Biochemist: The target is a YgjP-like metallopeptidase domain-containing protein from Aliidiomarina, possibly just one domain of it: MLVSAPHRVATEQVLAFVAAKSDWIRGHVEQIKQQPDQGETLDWHKLEEQRAALQRYAEQRLPYWAERIGVEPLEVRIKKMHSRWGSCNIRSKRIWLSLMLADKPFELVDYVLVHELVHLHEANHSARFYRLMDRFLPNWQRFDKELNPNRRRRL

The starting minibinder has 69 residues: SDEEFLERLAALKAEFLAHFDYVEGILDDYVNKGRTKDSFFKLFDAVSDFDEQTEKIVARILELHAEAQ

Backbone model:
Amino acid sequence: MLVSAPHRVATEQVLAFVAAKSDWIRGHVEQIKQQPDQGETLDWHKLEEQRAALQRYAEQRLPYWAERIGVEPLEVRIKKMHSRWGSCNIRSKRIWLSLMLADKPFELVDYVLVHELVHLHEANHSARFYRLMDRFLPNWQRFDKELNPNRRRRL
Amino acid sequence: SDEEFLERLAALKAEFLAHFDYVEGILDDYVNKGRTKDSFFKLFDAVSDFDEQTEKIVARILELHAEAQ
């Protein structure tokens, strides 16, 4: 009883500290959100909606593809990626998808997911990698060409 | 022990503060050093990650407190 009172007070103080710092960030972000529209790609609200929709779709599709491919990824996350559409950290089993996929047809999102999940079987773009791609996503080459017409970003 | 609890709690606070310091730096860069396309996306991603990590750390603080009960 008396032993737990110092723990409660210390916990409340740390949570208040966290809340105050978080409010500081939120306040500055709100100022940025209220600035005039900076174009379609730089609208904070639009980007929030796009990221959330992409995240929901990717999270829904991850277990479907993971089961079919026979792998156990830990999670999928979204971030802006400069030169790639996706990546796979084989040790952490985390799949990253580029935020720039948010305006692409869902077929292309599925293609990137499959590509990165196959890396859990084959780290390199070997002949085996492409045989696995052929098995799990027939016609993947069409999606690849559609996604990379100028080869600005790659898988 | 009370000492072990306070040490673990302080570690969680320090973990949170590291995330806050990172985001604060990104925010400073965006606001004061040039509002470019790259700095905007960097800030957007950093804030999103900060919110997620904060929720996880808060959950861990609450679990630590419950374990001490």

Where do they meet?

Structural biologist: The binder's first helix follows the target's helical surface from His7 to Ile32. Its second helix covers a hydrophobic patch around target Trp44, Leu47 and Leu99, bordered by Arg51, Arg77 and Lys80. All structures and binding effects here are computed, with no experimental test.

Biochemist: What does Phe16→Pro do in the binder's first helix?

Structural biologist: Predicted affinity is about the same, so the starting design remains the incumbent. Phenylalanine touches target Phe17, Val18 and Lys21, while proline keeps only Val18. Binder Phe20 picks up target Val18 and Ser22, which may compensate.

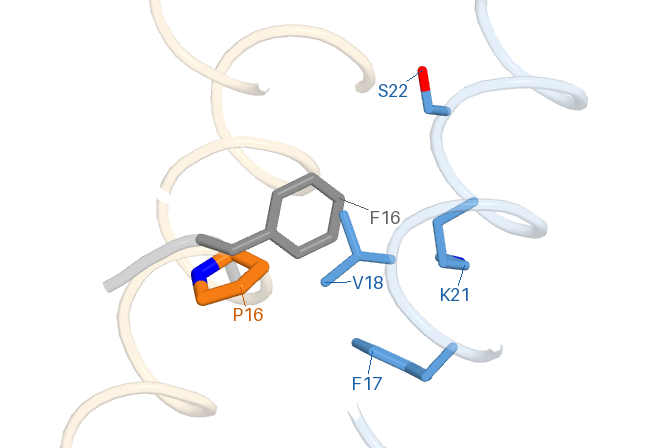
Phe16→Pro beside target Phe17, Val18, Lys21 and Ser22, with the old side chain gray, the new orange and the target blue. These views use one predicted model apiece and draw its polar contacts as dashes; only those that persist from model to model count as bonds in the text.

Biochemist: What about Phe5→His, Phe20→Asp and Ser48→Glu together?

Structural biologist: The design is about as likely to bind, by the model. Histidine still meets target His7. Asp20 gives up the ring's contacts with target Trp24 and Ile25 but forms a salt bridge with Lys21, and binder Glu48 pairs with target Arg51. Charge pairing may offset the lost packing.

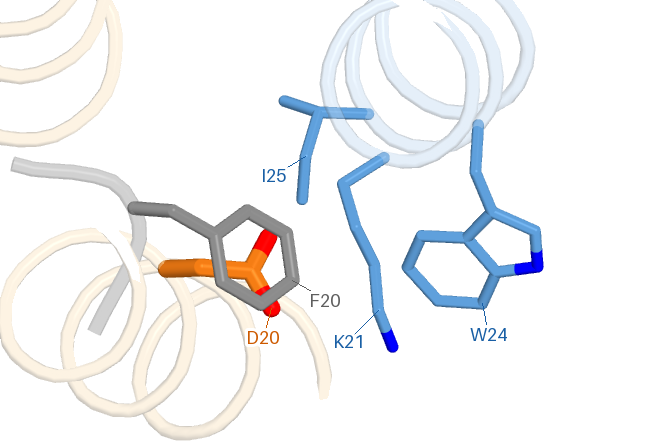
Phe20→Asp with target Lys21, Trp24 and Ile25.

Biochemist: And Asp2→Val, Leu9→Ala and Leu43→Phe?

Structural biologist: Expected affinity hardly moves, though the binder shifts position. Valine loses the hydrogen bond to target His7 but reaches Pro6. Alanine gives up target Ala10 and only grazes Val14. In the second helix, Phe43 trades target Trp44 for Val29 and Ile32.

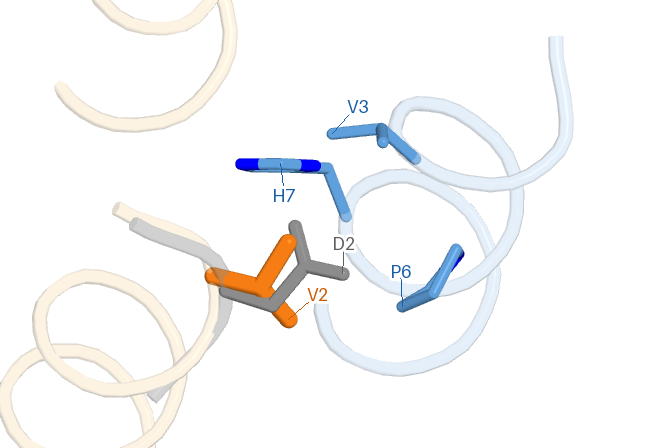
Asp2→Val near target Val3, Pro6 and His7, with the old binder laid onto the new pose.

Biochemist: How does Phe40→Leu fare in the second helix?

Structural biologist: It is predicted to bind more tightly and becomes the incumbent. Leucine keeps target Trp44 and Leu47 and exchanges Leu42 for Asp43. Binder Phe41 gains target Met100, although binder Asp49 loses its salt bridge to Arg77. The smaller side chain may let this helix settle differently.

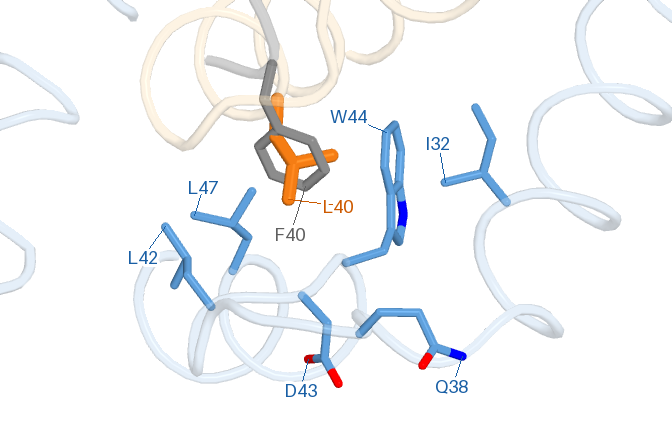
Phe40→Leu among target Ile32, Gln38, Leu42, Asp43, Trp44 and Leu47.

Biochemist: With Leu40 carried forward, what of Phe16→Tyr, Val23→Ile and Tyr30→Leu?

Structural biologist: They leave predicted affinity level. Tyr16 retains the ring's contacts and adds hydrogen bonds to target Ser22 and the Val18 backbone. Position 23 still meets target Ile25, but Leu30 nearly loses Ile32. Binder Leu40 also leaves target Asp43 and Trp44, so gains and losses may cancel.

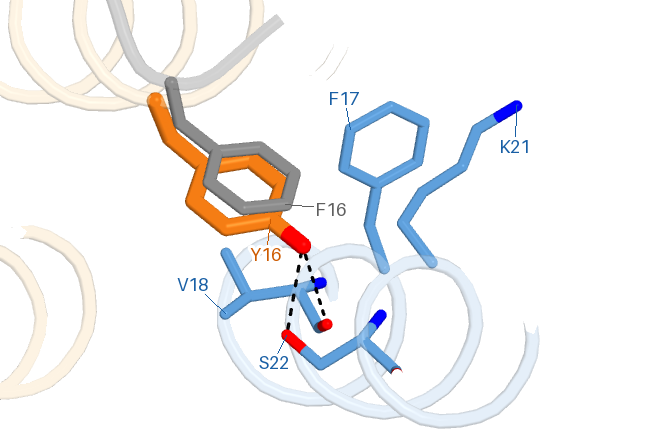
Phe16→Tyr with target Phe17, Val18, Lys21 and Ser22.

Biochemist: How about Leu9→Tyr, Lys42→Gln and Phe44→Tyr?

Structural biologist: That design is inferior by the score. Tyr9 gives up target Val14 and hydrogen-bonds to Thr11. Gln42, like the lysine, just brushes target Lys80. Tyr44 keeps target Trp44, Leu47, Glu48 and Arg51 but loses Leu99. Poorer hydrophobic packing could be responsible, though no mutation is isolated.

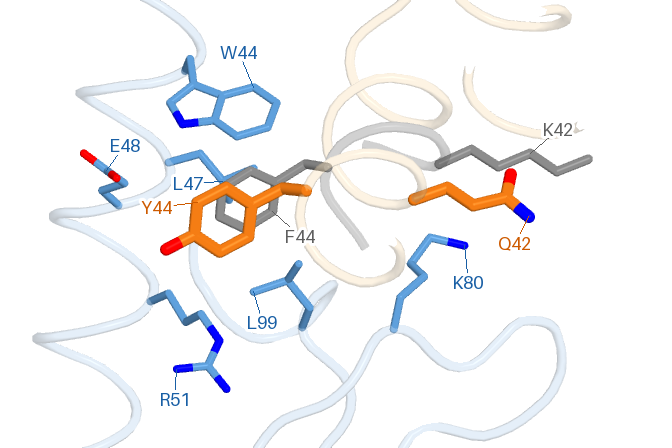
Phe44→Tyr and Lys42→Gln with target Trp44, Leu47, Glu48, Arg51, Lys80 and Leu99.

Biochemist: And Phe5→Ser, Leu40→Val and Phe44→Trp?

Structural biologist: The model sees no clear change in affinity. Serine scarcely reaches target His7, and valine holds only target Leu47. The binder's new tryptophan keeps all the phenylalanine's partners, perhaps helping the interface tolerate shorter side chains elsewhere.

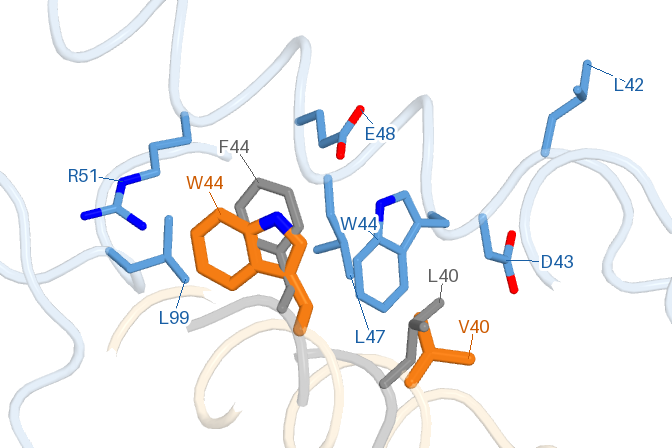
Phe44→Trp and Leu40→Val with target Leu42, Asp43, Trp44, Leu47, Glu48, Arg51 and Leu99.

Biochemist: What does Leu6→Phe do alone?

Structural biologist: It ties with the incumbent by the score. Leucine skims target Ala10, whereas the ring rests against Pro6, His7 and Ala10. Binder Asp2 loses its packing against His7, so the contact at this end may simply be redistributed.

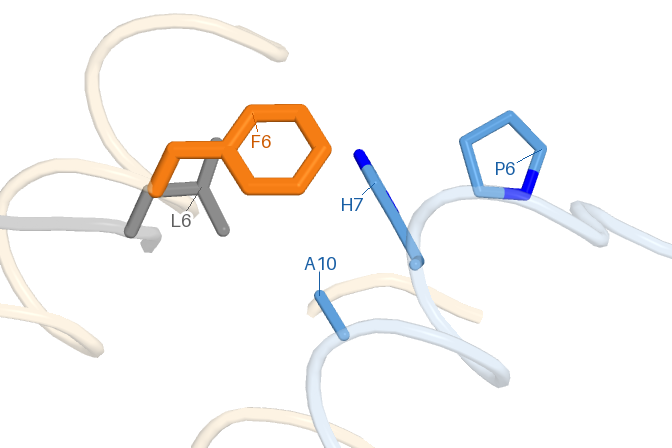
Leu6→Phe beside target Pro6, His7 and Ala10.

Biochemist: And Phe44→Thr?

Structural biologist: Predicted binding is essentially unchanged. Threonine keeps target Trp44 but loses Leu47, Glu48, Arg51 and Leu99. Meanwhile binder Lys37 pairs with target Asp103, binder Asp38 reaches Met100, and binder Phe41 reaches Ala102. Those gains may make up for the missing ring.

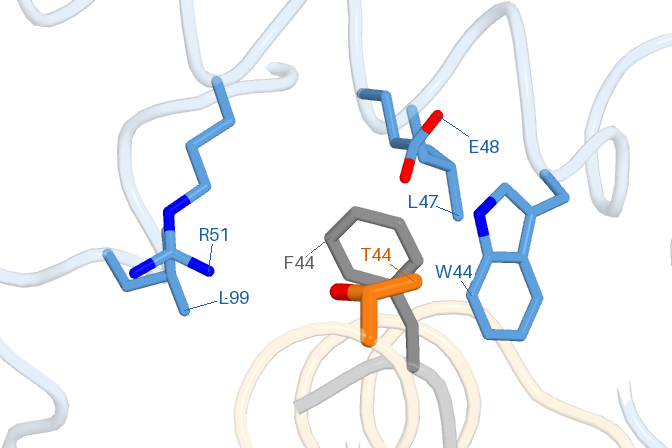
Phe44→Thr with target Trp44, Leu47, Glu48, Arg51 and Leu99.

Biochemist: What happens with Leu27→Glu, Leu43→Lys and Glu52→Gln?

Structural biologist: The design is far less likely to bind, by the model, and it shifts on the target. Glu27 keeps target His28 but loses Trp24. Lys43 leaves target Trp44 for Ile32, and Gln52 loses the salt bridge to target Arg77. Putting charges against nonpolar surface while removing a charge pair is plausibly costly, but the blame can't be divided.

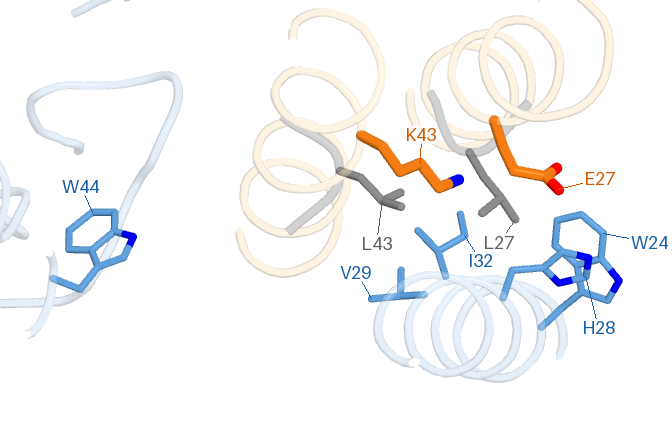
Leu27→Glu and Leu43→Lys with target Trp24, His28, Val29, Ile32 and Trp44.

Biochemist: What about Val47→Ile in the second helix?

Structural biologist: Affinity is expected to stay similar. Valine touches target Ile25, Val29 and Trp44, while the larger isoleucine touches only Val29. Other contacts rearrange, with binder Val31 reaching target Ile32, and the added bulk brings no evident benefit.

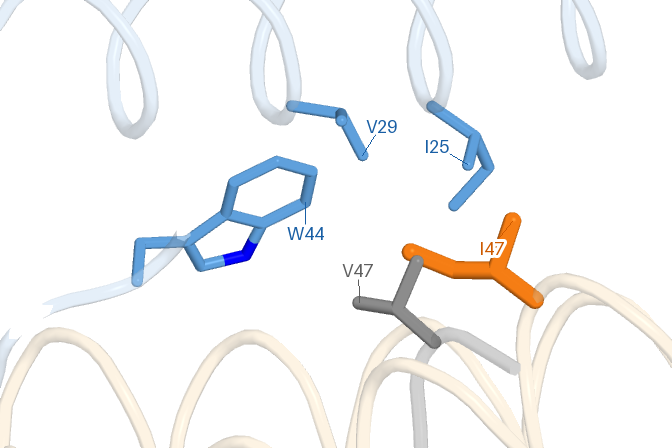
Val47→Ile with target Ile25, Val29 and Trp44.

Biochemist: And Asp2→Arg, Phe5→Met and Phe20→Asp?

Structural biologist: Predicted affinity is much lower, and the model cannot place the binder reliably. The original residues meet target His7, Lys21, Trp24 and Ile25, but there are no trustworthy new contacts to compare. Asp20 is tolerated in an earlier combination, so it cannot simply take the blame.

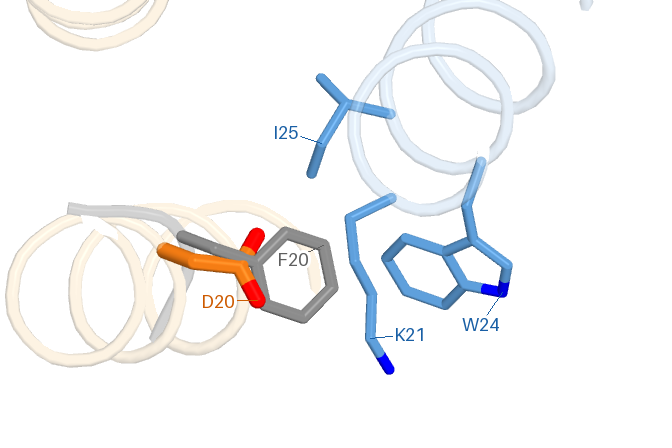
Phe20→Asp near target Lys21, Trp24 and Ile25, with the variant laid onto the earlier design's pose.

Biochemist: How does Phe44→Val compare?

Structural biologist: It is predicted to bind about as tightly as the incumbent. Valine retains just target Trp44 and Glu48, and the same contacts with target Met100, Ala102 and Asp103 appear as with threonine. This position apparently does not require a ring.

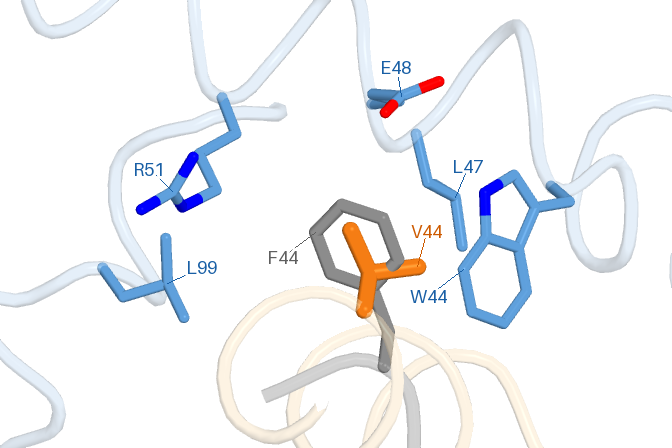
Phe44→Val with target Trp44, Leu47, Glu48, Arg51 and Leu99.

Biochemist: What of Leu17→Gln, Leu40→Phe and Ser48→Tyr?

Structural biologist: Together they are expected to enhance affinity greatly, making this the new incumbent. Gln17 lies against target Phe17, as leucine does. The restored Phe40 adds target Leu42 to Asp43, Trp44 and Leu47. Where serine hardly reaches target Arg51, Tyr48 both packs against it and hydrogen-bonds to it, a natural pairing for tyrosine and arginine. Binder Lys37 also gains target Met100 and Asp103, though it nears the like-charged Lys104.

Tyr48 is a tempting explanation, but it is never isolated. Leu40 beats Phe40 in the starting design, so the preference there may depend on context.

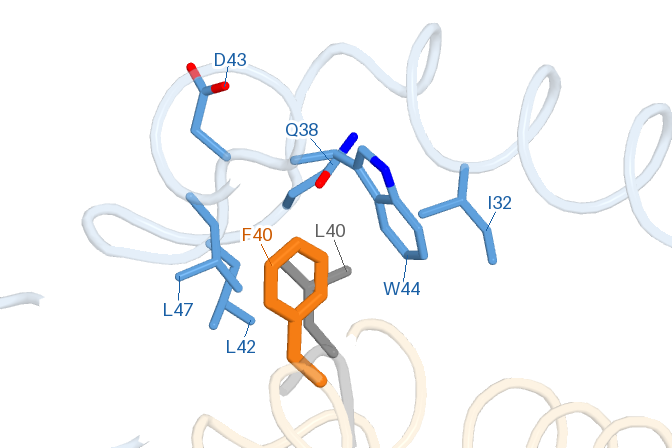
Leu40→Phe among target Ile32, Gln38, Leu42, Asp43, Trp44 and Leu47.

Biochemist: Building on those, what do Glu24→Lys, Lys37→Arg and Phe44→Tyr do?

Structural biologist: The design is predicted to bind more weakly. Position 24 still touches target Trp24, and Tyr44 keeps the phenylalanine's partners. Arg37 preserves the salt bridge to target Asp103 but loses Leu42 and Met100. That lost packing is a possible cause.

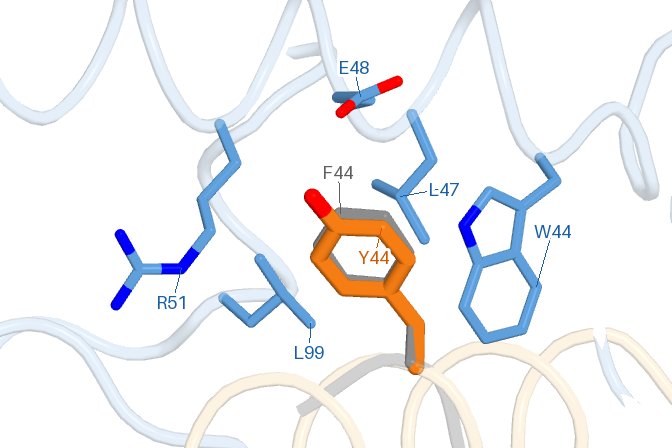
Phe44→Tyr with target Trp44, Leu47, Glu48, Arg51 and Leu99.

Biochemist: And Phe41→Leu, Lys42→Ser and Phe44→Tyr?

Structural biologist: By the score, this is neither superior nor inferior. Leucine keeps the ring's contacts with target Leu47, Lys80, Leu99 and Met100. Serine replaces packing against Lys80 with a hydrogen bond, while binder Asp38 loses its salt bridge to target Arg153. Tyr44 keeps the same partners and is tolerated here, so it seems not to be harmful in every setting.

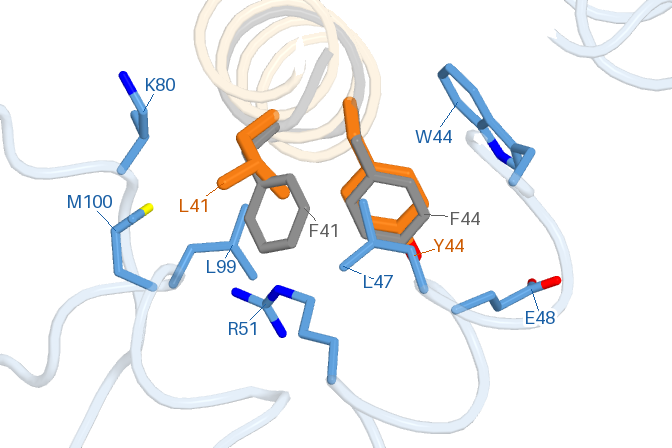
Phe41→Leu and Phe44→Tyr with target Trp44, Leu47, Glu48, Arg51, Lys80, Leu99 and Met100.

Biochemist: What about Glu24→Lys by itself?

Structural biologist: Predicted affinity holds steady. Either side chain lies against target Trp24, probably through its aliphatic stem, so the charge seems unimportant. That points to Arg37, or the combination, for the earlier decline with Lys24.

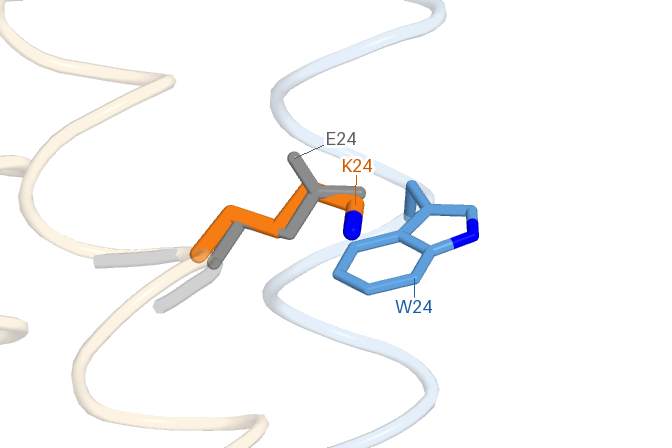
Glu24→Lys beside target Trp24.

Biochemist: Which design is best overall?

Structural biologist: The one from Leu17→Gln, Leu40→Phe and Ser48→Tyr. With Phe40 restored, it differs from the start only at Gln17 and Tyr48. It is predicted to bind far more tightly, with a confidently modelled interface.

Its sequence is: SDEEFLERLAALKAEFQAHFDYVEGILDDYVNKGRTKDSFFKLFDAVYDFDEQTEKIVARILELHAEAQ

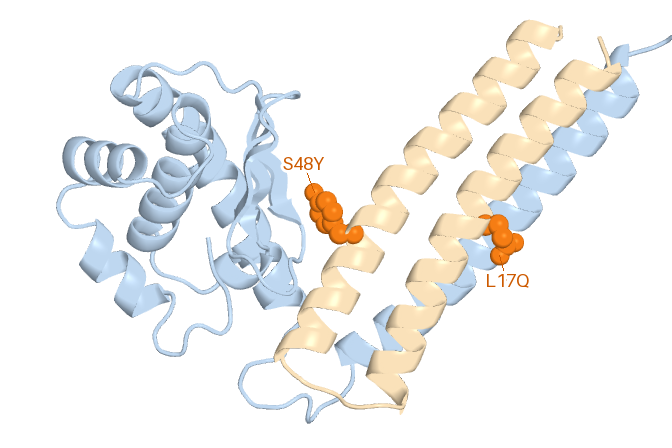
The final complex, with the target pale blue, the binder pale orange and side chains that differ from the start as orange spheres.

Biochemist: So what does this target want from a binder?

Structural biologist: The predictions favor a largely hydrophobic face with polar partners at its rim. Binder positions 16, 20, 23 and 27 cover the target helix from Phe17 to His28, although 16 accepts varied side chains. Positions 40, 41, 43, 44 and 47 cover the region around target Trp44 and Leu47. Phenylalanine or leucine suits 40 and 41, while 44 tolerates large and small residues.

At the rim, the predictions favor Tyr48 against target Arg51 together with Gln17 against target Phe17, keeping Lys37 near target Asp103 and Glu52 near target Arg77. They argue against charging binder positions 27 and 43 while neutralizing 52, and against combining Arg2, Met5 and Asp20. Binder Tyr9 and Arg37 also warrant caution, though each appears only alongside other mutations.